# Editing a minibinder against a DUF4242 domain-containing protein

The binder covers one helix of its target, a DUF4242 domain-containing protein from Pseudomonadota, plus a tryptophan on a nearby strand. The helix has small alanine and glycine residues in the middle, a glutamate toward one end and lysines toward the other.

Target sequence: MNLFVIRRPSAWASLQELEAAGAKSAKVAKEQMSGTVSWIRSYVVHEPDGRIGTFCIYEAKDGEAIRDHAKRVGMPGEEFYPVADTVIIRNDPMTAAA

Starting binder, 83 residues: GLYRDLYNFFSVLDDDASEDRIIRMTERFTRLIRRIIRRGLSEEEAARGFARAFLDLGIDFPGDSPEDRYIFRLLYRIALRHQ

Predicted structure:
Amino acid sequence: MNLFVIRRPSAWASLQELEAAGAKSAKVAKEQMSGTVSWIRSYVVHEPDGRIGTFCIYEAKDGEAIRDHAKRVGMPGEEFYPVADTVIIRNDPMTAAA
Amino acid sequence: GLYRDLYNFFSVLDDDASEDRIIRMTERFTRLIRRIIRRGLSEEEAARGFARAFLDLGIDFPGDSPEDRYIFRLLYRIALRHQ
């Protein structure tokens, strides 16, 4: 499988709305698409329009798997980029180890 | 309130379920989460309760995958918001 960054801009009105979609995303990945997608992490962002969007990091078989997962969940999935390299200078403050 | 937040959560999570099934999940988890809040249960104790509640509803959701743990963490976060 390959690593991708998926951009889902301004898709949610609130963090709470996103969390429900996130639960569905996790359920679909585990129950319907095991072996074709694997959710690694997401950066949930405040958009300039006041809505919520994401940058999601997934392992996926291909771009079609990313689109299929997004379709099953009911969220945007058409803008994604294969990852060429991962550069980590520091751990994220919100995911830092003890 | 809590009932409405849980109803919305389950409606999205299981979007092909009948309204009756969504209501049954919502009622069961409303009672459970009120108990979690009242007794001050930890996230770990709450997770065991969540797995049991799903099983009692006929849903195999053991909470042992990263995906399941995330869903359980979201349910616990709902509880924290209603303390």

All structures and outcomes here come from computation, not experiment. Each round edits the incumbent, the best design so far. Edited residues always belong to the binder, and the partners they touch belong to the target.

## Round 1: I71F and L74V

In binder helix 4, Ile71 rests on target Ala23 and Ala26, and Leu74 on Glu19 and Ala23. Given these edits, the binder is predicted to bind worse. Val74 keeps both partners, but Phe71 loses Ala26, perhaps because a rigid ring fits this surface poorly.

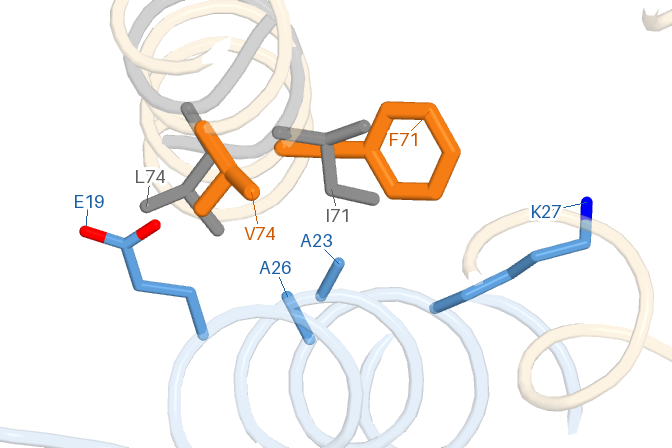
I71F and L74V near target Glu19, Ala23 and Ala26, with old side chains gray, new ones orange and target residues blue. In every panel, a dashed line is a polar contact in that particular model; some don't hold up in repeat predictions, and the text doesn't count them.

## Round 2: L13F and P62E

Leu13, in helix 1, lies against target Ala23 and Lys27, while loop residue Pro62 has no lasting partner. Against the incumbent, the prediction is about even. Phe13 keeps both contacts and adds a backbone hydrogen bond to Lys27, and Glu62 stays unengaged. Position 13 seems to tolerate a ring.

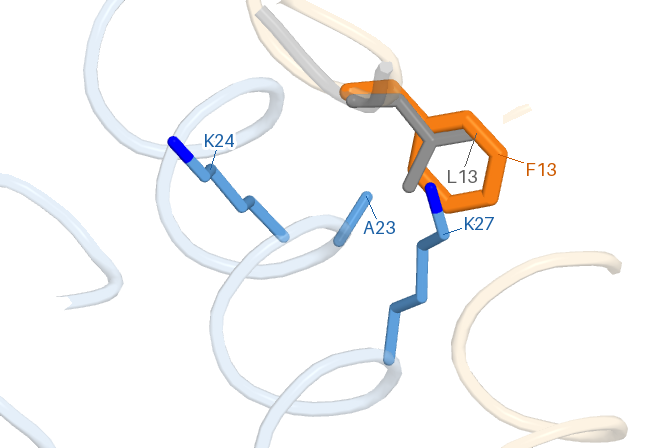
L13F beside target Ala23, Lys24 and Lys27.

## Round 3: D5A and V12A

In helix 1, Asp5 hydrogen-bonds to target Gln16 and Val12 covers Ala20. Here the edits lower predicted binding. Ala12 still reaches Ala20, but the hydrogen bond disappears and binder Phe9 leaves Ala20. Shorter side chains probably loosen this helix's hold.

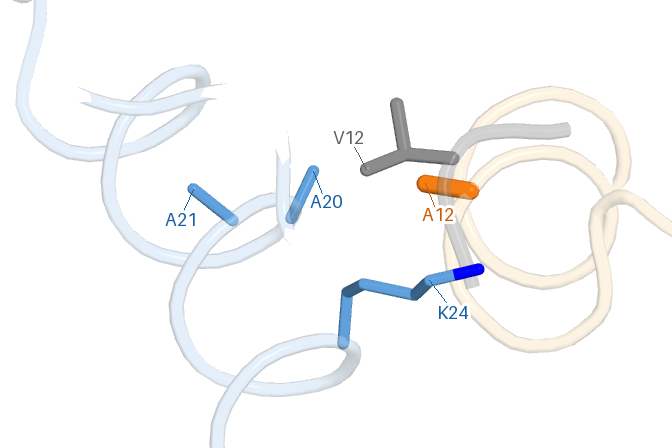
V12A beside target Ala20, Ala21 and Lys24.

## Round 4: S65D and Y70E

Loop residue Ser65 touches target Lys30, and Tyr70 in helix 4 lies over Gly22 and Trp39. In summary, this is a predicted setback. Asp65 gains a salt bridge to Lys30, but Glu70 loses Gly22. Glycine leaves backbone exposed, which a flat ring plausibly covers better than a carboxylate.

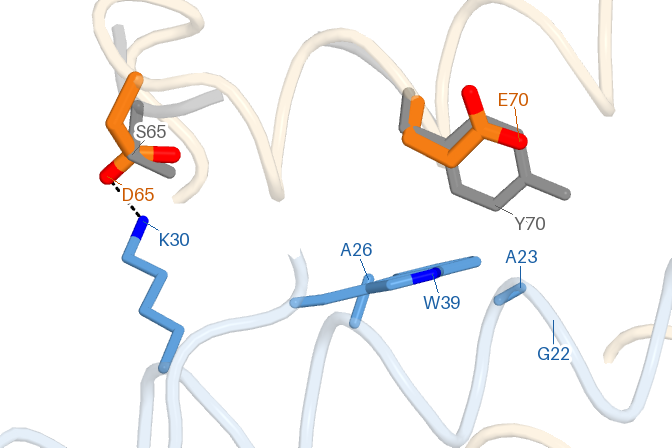
S65D and Y70E near target Gly22, Lys30 and Trp39.

## Round 5: V12F, L13M and F61M

Val12 meets target Ala20, Leu13 meets Ala23 and Lys27, and loop residue Phe61 has no stable contact. Little effect on affinity is expected. Phe12 spreads onto Ala21 and Lys24, Met13 gives up Lys27, and Met61 grazes Lys30. Gains and losses may cancel.

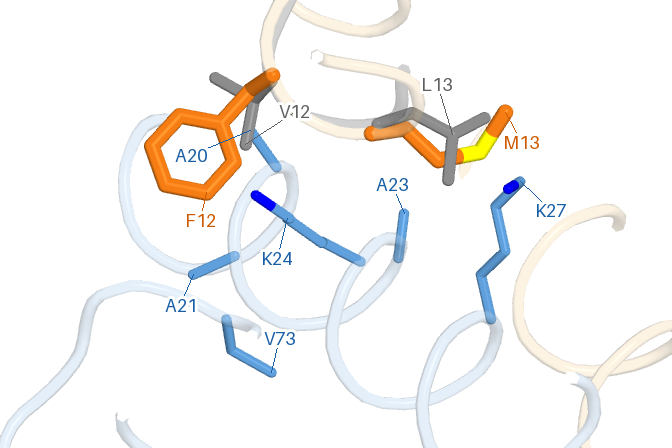
V12F and L13M near target Ala20, Ala21, Ala23, Lys24 and Lys27.

## Round 6: S65E and Y70Q

Ser65 sits against target Lys30, and Tyr70 against Gly22 and Trp39. The expectation is that these edits weaken binding greatly. Glu65 touches Lys30 without a salt bridge, Gln70 loses Gly22, and binder Arg77 loses its bridge to target Glu19. As in round 4, the missing ring is a suspect, though position 65 changes too.

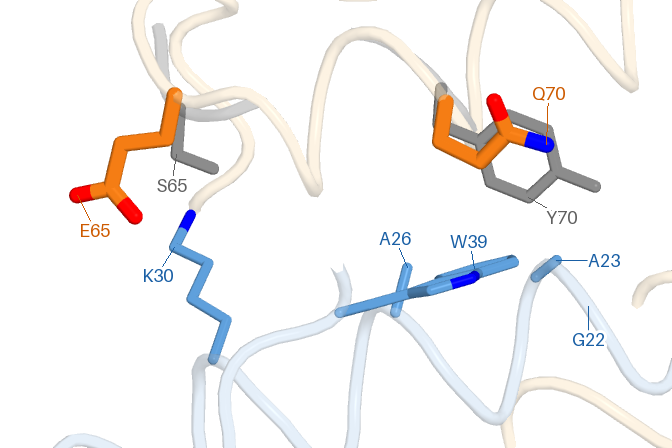
S65E and Y70Q near target Gly22, Lys30 and Trp39.

## Round 7: D15S and A17Y

In the loop after helix 1, Asp15 forms a salt bridge with target Lys24, while Ala17 has no regular partner. With these edits the binder is predicted to bind better, and both carry forward. Ser15 hydrogen-bonds to Lys24 and Tyr17 brushes Lys27. Binder Asp14 gains a bridge to target Lys27, and binder Val12 reaches Lys24, so the benefit may come through neighbours.

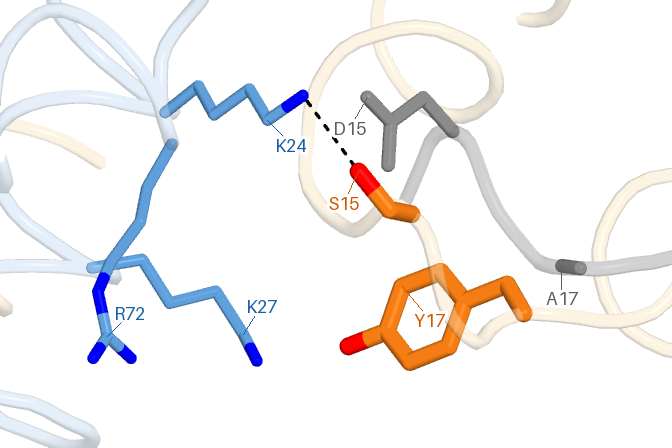
D15S and A17Y near target Lys24, Lys27 and Arg72.

## Round 8: L13Y, S15I and E67R

Leu13 contacts target Ala23 and Lys27, Ser15 bonds to Lys24, and Glu67 in helix 4 lies along Ala26 and Lys30. Against the new incumbent, the prediction is far worse. The variant cannot be placed reliably, so its contacts are unknown. Repulsion between Arg67 and the target's lysines is one possibility.

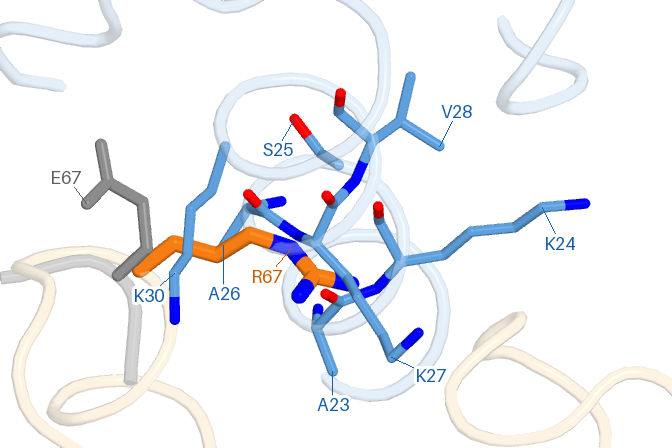
E67R laid onto the earlier design's pose, near target Ala26, Lys27 and Lys30.

## Round 9: S65D, L74F and R81H

Ser65 grazes target Lys30, Leu74 covers Glu19 and Ala23, and Arg81 in helix 4 touches Gln16 and bridges to Glu19. Here modelled binding falls sharply. Asp65 pairs with Lys30, but Phe74 trades Ala23 for Gln16 and His81 disengages. The new bridge apparently cannot offset the disruption along helix 4.

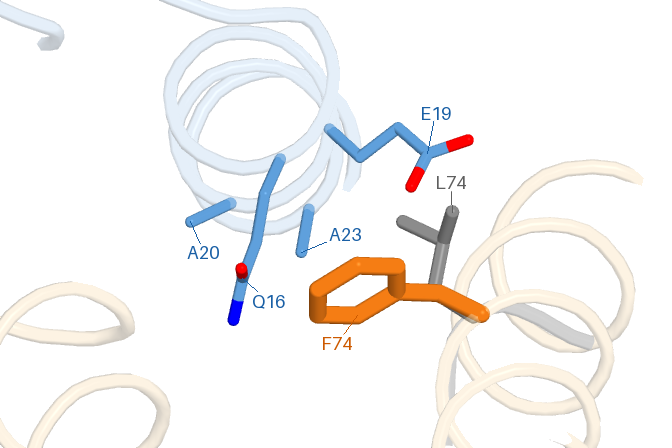
L74F near target Gln16, Glu19 and Ala23.

## Round 10: Y17E and L74F

Tyr17 skims target Lys27, while Leu74 rests on Glu19 and Ala23. The computed verdict is a large setback. Phe74 keeps both partners and adds Gly22, but Glu17 disengages, and binder Asp14 and Phe61 stop nestling against target Lys27. Either a disturbed loop or excess bulk at 74 could be responsible.

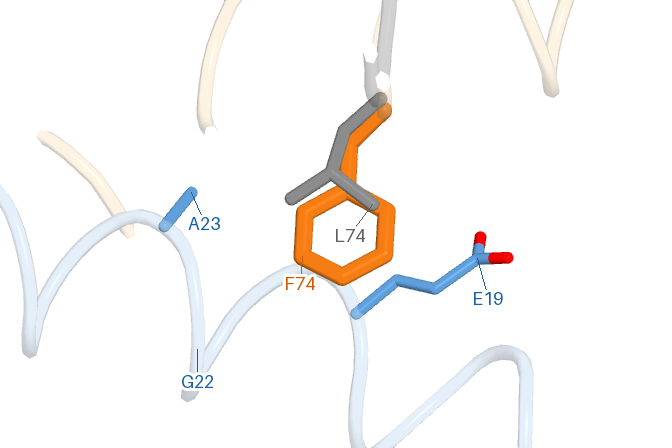
L74F near target Glu19, Gly22 and Ala23.

## Round 11: L13W, L74Y and R81S

Both leucines touch target Ala23, with Leu13 also on Lys27 and Leu74 on Glu19; Arg81 engages Gln16 and Glu19. The expected effect on affinity is severely detrimental. Trp13 leaves Ala23, Tyr74 adds Ala20, and Ser81 loses both partners. Large rings may push the helices out of position, compounding the lost salt bridge.

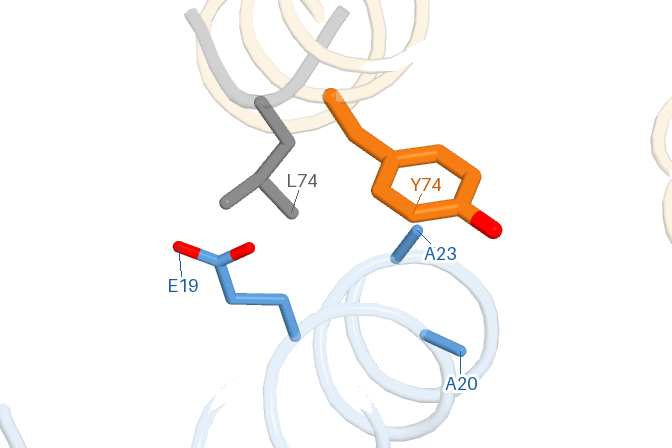
L74Y near target Glu19, Ala20 and Ala23.

## Round 12: E67G, L74E and R77K

Glu67 contacts target Ala26 and Lys30, Leu74 contacts Glu19 and Ala23, and Arg77 bridges to Glu19. The prediction is that binding weakens drastically. Gly67 and Lys77 retain only glancing contacts, while Glu74 puts negative charge beside Glu19. Repulsion probably contributes, and glycine may also destabilize the helix.

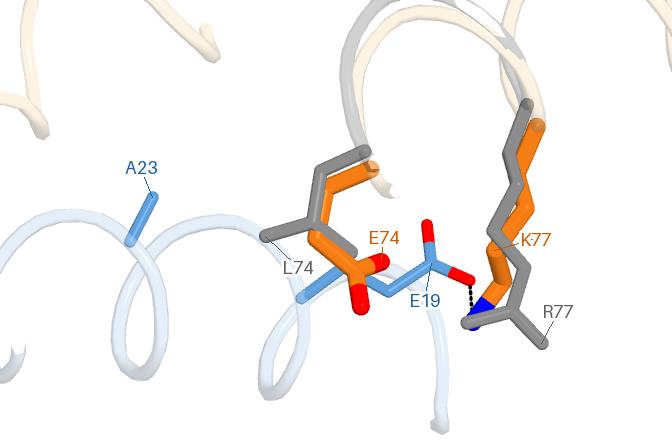
L74E and R77K near target Glu19 and Ala23.

## Round 13: F9L, E67N and R81K

Phe9 sits on target Ala23, Glu67 on Ala26 and Lys30, and Arg81 on Gln16 and Glu19. Given these edits, the binder is expected to bind far worse. No trustworthy arrangement emerges, so contacts cannot explain why such modest substitutions cost so much together.

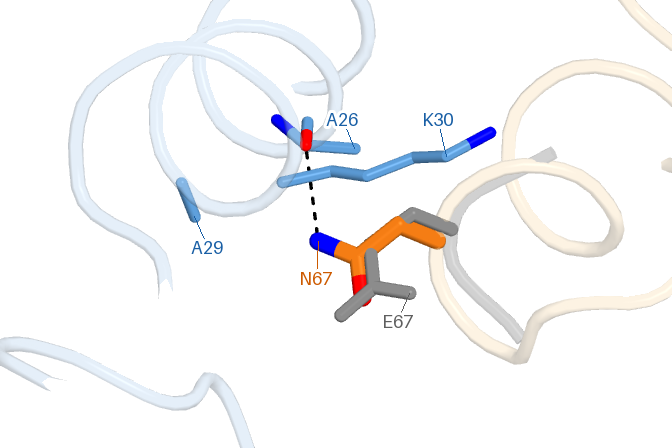
E67N near target Ala26, Ala29 and Lys30.

## Round 14: D5E and Y70F

Asp5 has no persistent contact in this incumbent, and Tyr70 covers target Gly22 and Trp39. Variant and incumbent are computed to be roughly equivalent. Phe70 keeps both partners and adds Ala26, suggesting the hydroxyl is dispensable. Glu5 approaches the like-charged Glu19, which could mask a benefit.

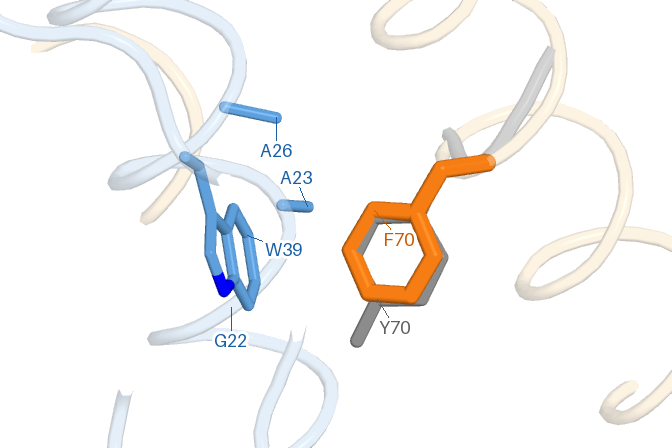
Y70F near target Gly22, Ala26 and Trp39.

## Round 15: S15N and E67S

Ser15 hydrogen-bonds to target Lys24, and Glu67 leans on Ala26 and Lys30. Here predicted binding drops. Both replacements keep those contacts, though binder Asp68 loses its packing against target Lys30. Removing negative charge near the lysines may be the cost.

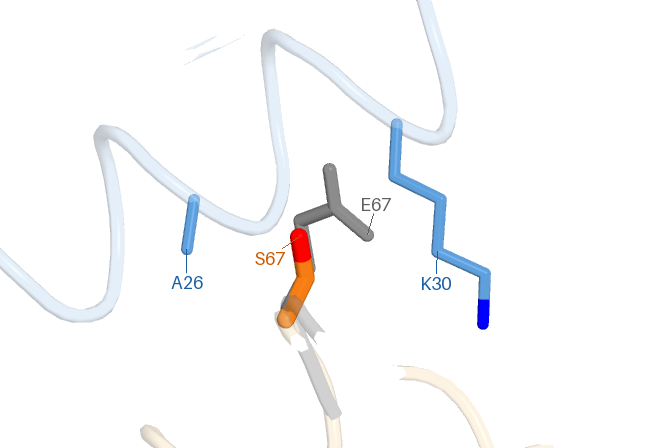
E67S beside target Ala26 and Lys30.

## Round 16: E27R, F61I and Y70F

Binder Glu27, in helix 2, has no steady partner. Phe61 touches target Lys27, and Tyr70 covers Gly22 and Trp39. Overall this is a predicted improvement, and all three edits carry forward.

Ile61 and Phe70 keep the same partners, and binder Arg27 remains unengaged. Binder Phe9 regains target Ala20 and binder Asp60 adds a backbone hydrogen bond to Lys30, although binder Ser15 and Ile71 lose contacts. The binder may settle differently, but no single edit can take the credit.

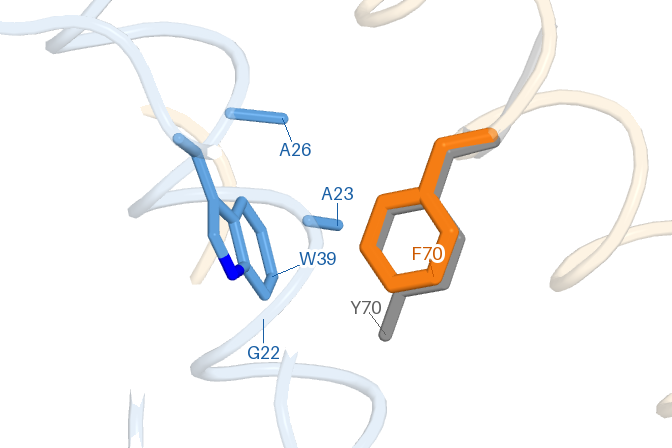
Y70F near target Gly22, Ala23, Ala26 and Trp39.

## Round 17: Y17F and R81P

Tyr17 brushes target Lys27, and Arg81 bridges to Glu19. The expectation is that these edits weaken binding. Phe17 keeps its light touch, while Pro81 disengages. The lost bridge and proline's tendency to break helices are both plausible causes.

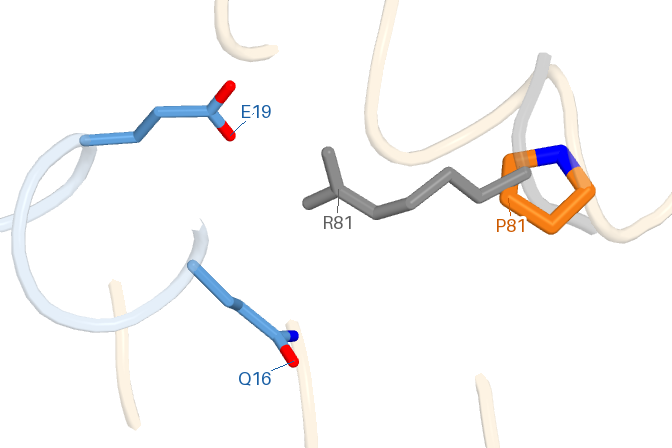
R81P near target Gln16 and Glu19.

## The final design

The overall best is the round 16 design, carrying D15S, A17Y, E27R, F61I and Y70F. It is predicted to bind far better than the start, with a confidently modelled interface.

Final sequence: GLYRDLYNFFSVLDSDYSEDRIIRMTRRFTRLIRRIIRRGLSEEEAARGFARAFLDLGIDIPGDSPEDRFIFRLLYRIALRHQ

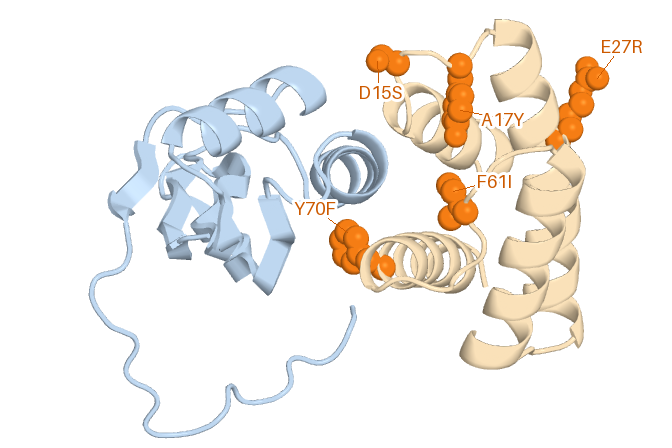
The final complex, with the target pale blue, the binder pale orange and side chains that differ from the start as orange spheres.

## What this target wants

The predictions favor a hydrophobic centre, with binder Phe9, Val12, Leu13, Ile71 and Leu74 covering target Ala20 and Ala23, and an aromatic ring at binder position 70 over target Gly22 and Trp39. Complementary charges flank it. Binder Arg77 and Arg81 pair with target Glu19, while binder Asp14, Glu67 and Asp68 face target Lys27 and Lys30.

They disfavor polar replacements for the ring at 70, trimming positions 5 and 12 together, and replacing binder Glu67, Leu74 or Arg81. Every variant altering one of those three fares worse, though always alongside other edits. The favored approach preserves this core and explores the adjoining loops, around binder positions 15, 17 and 61.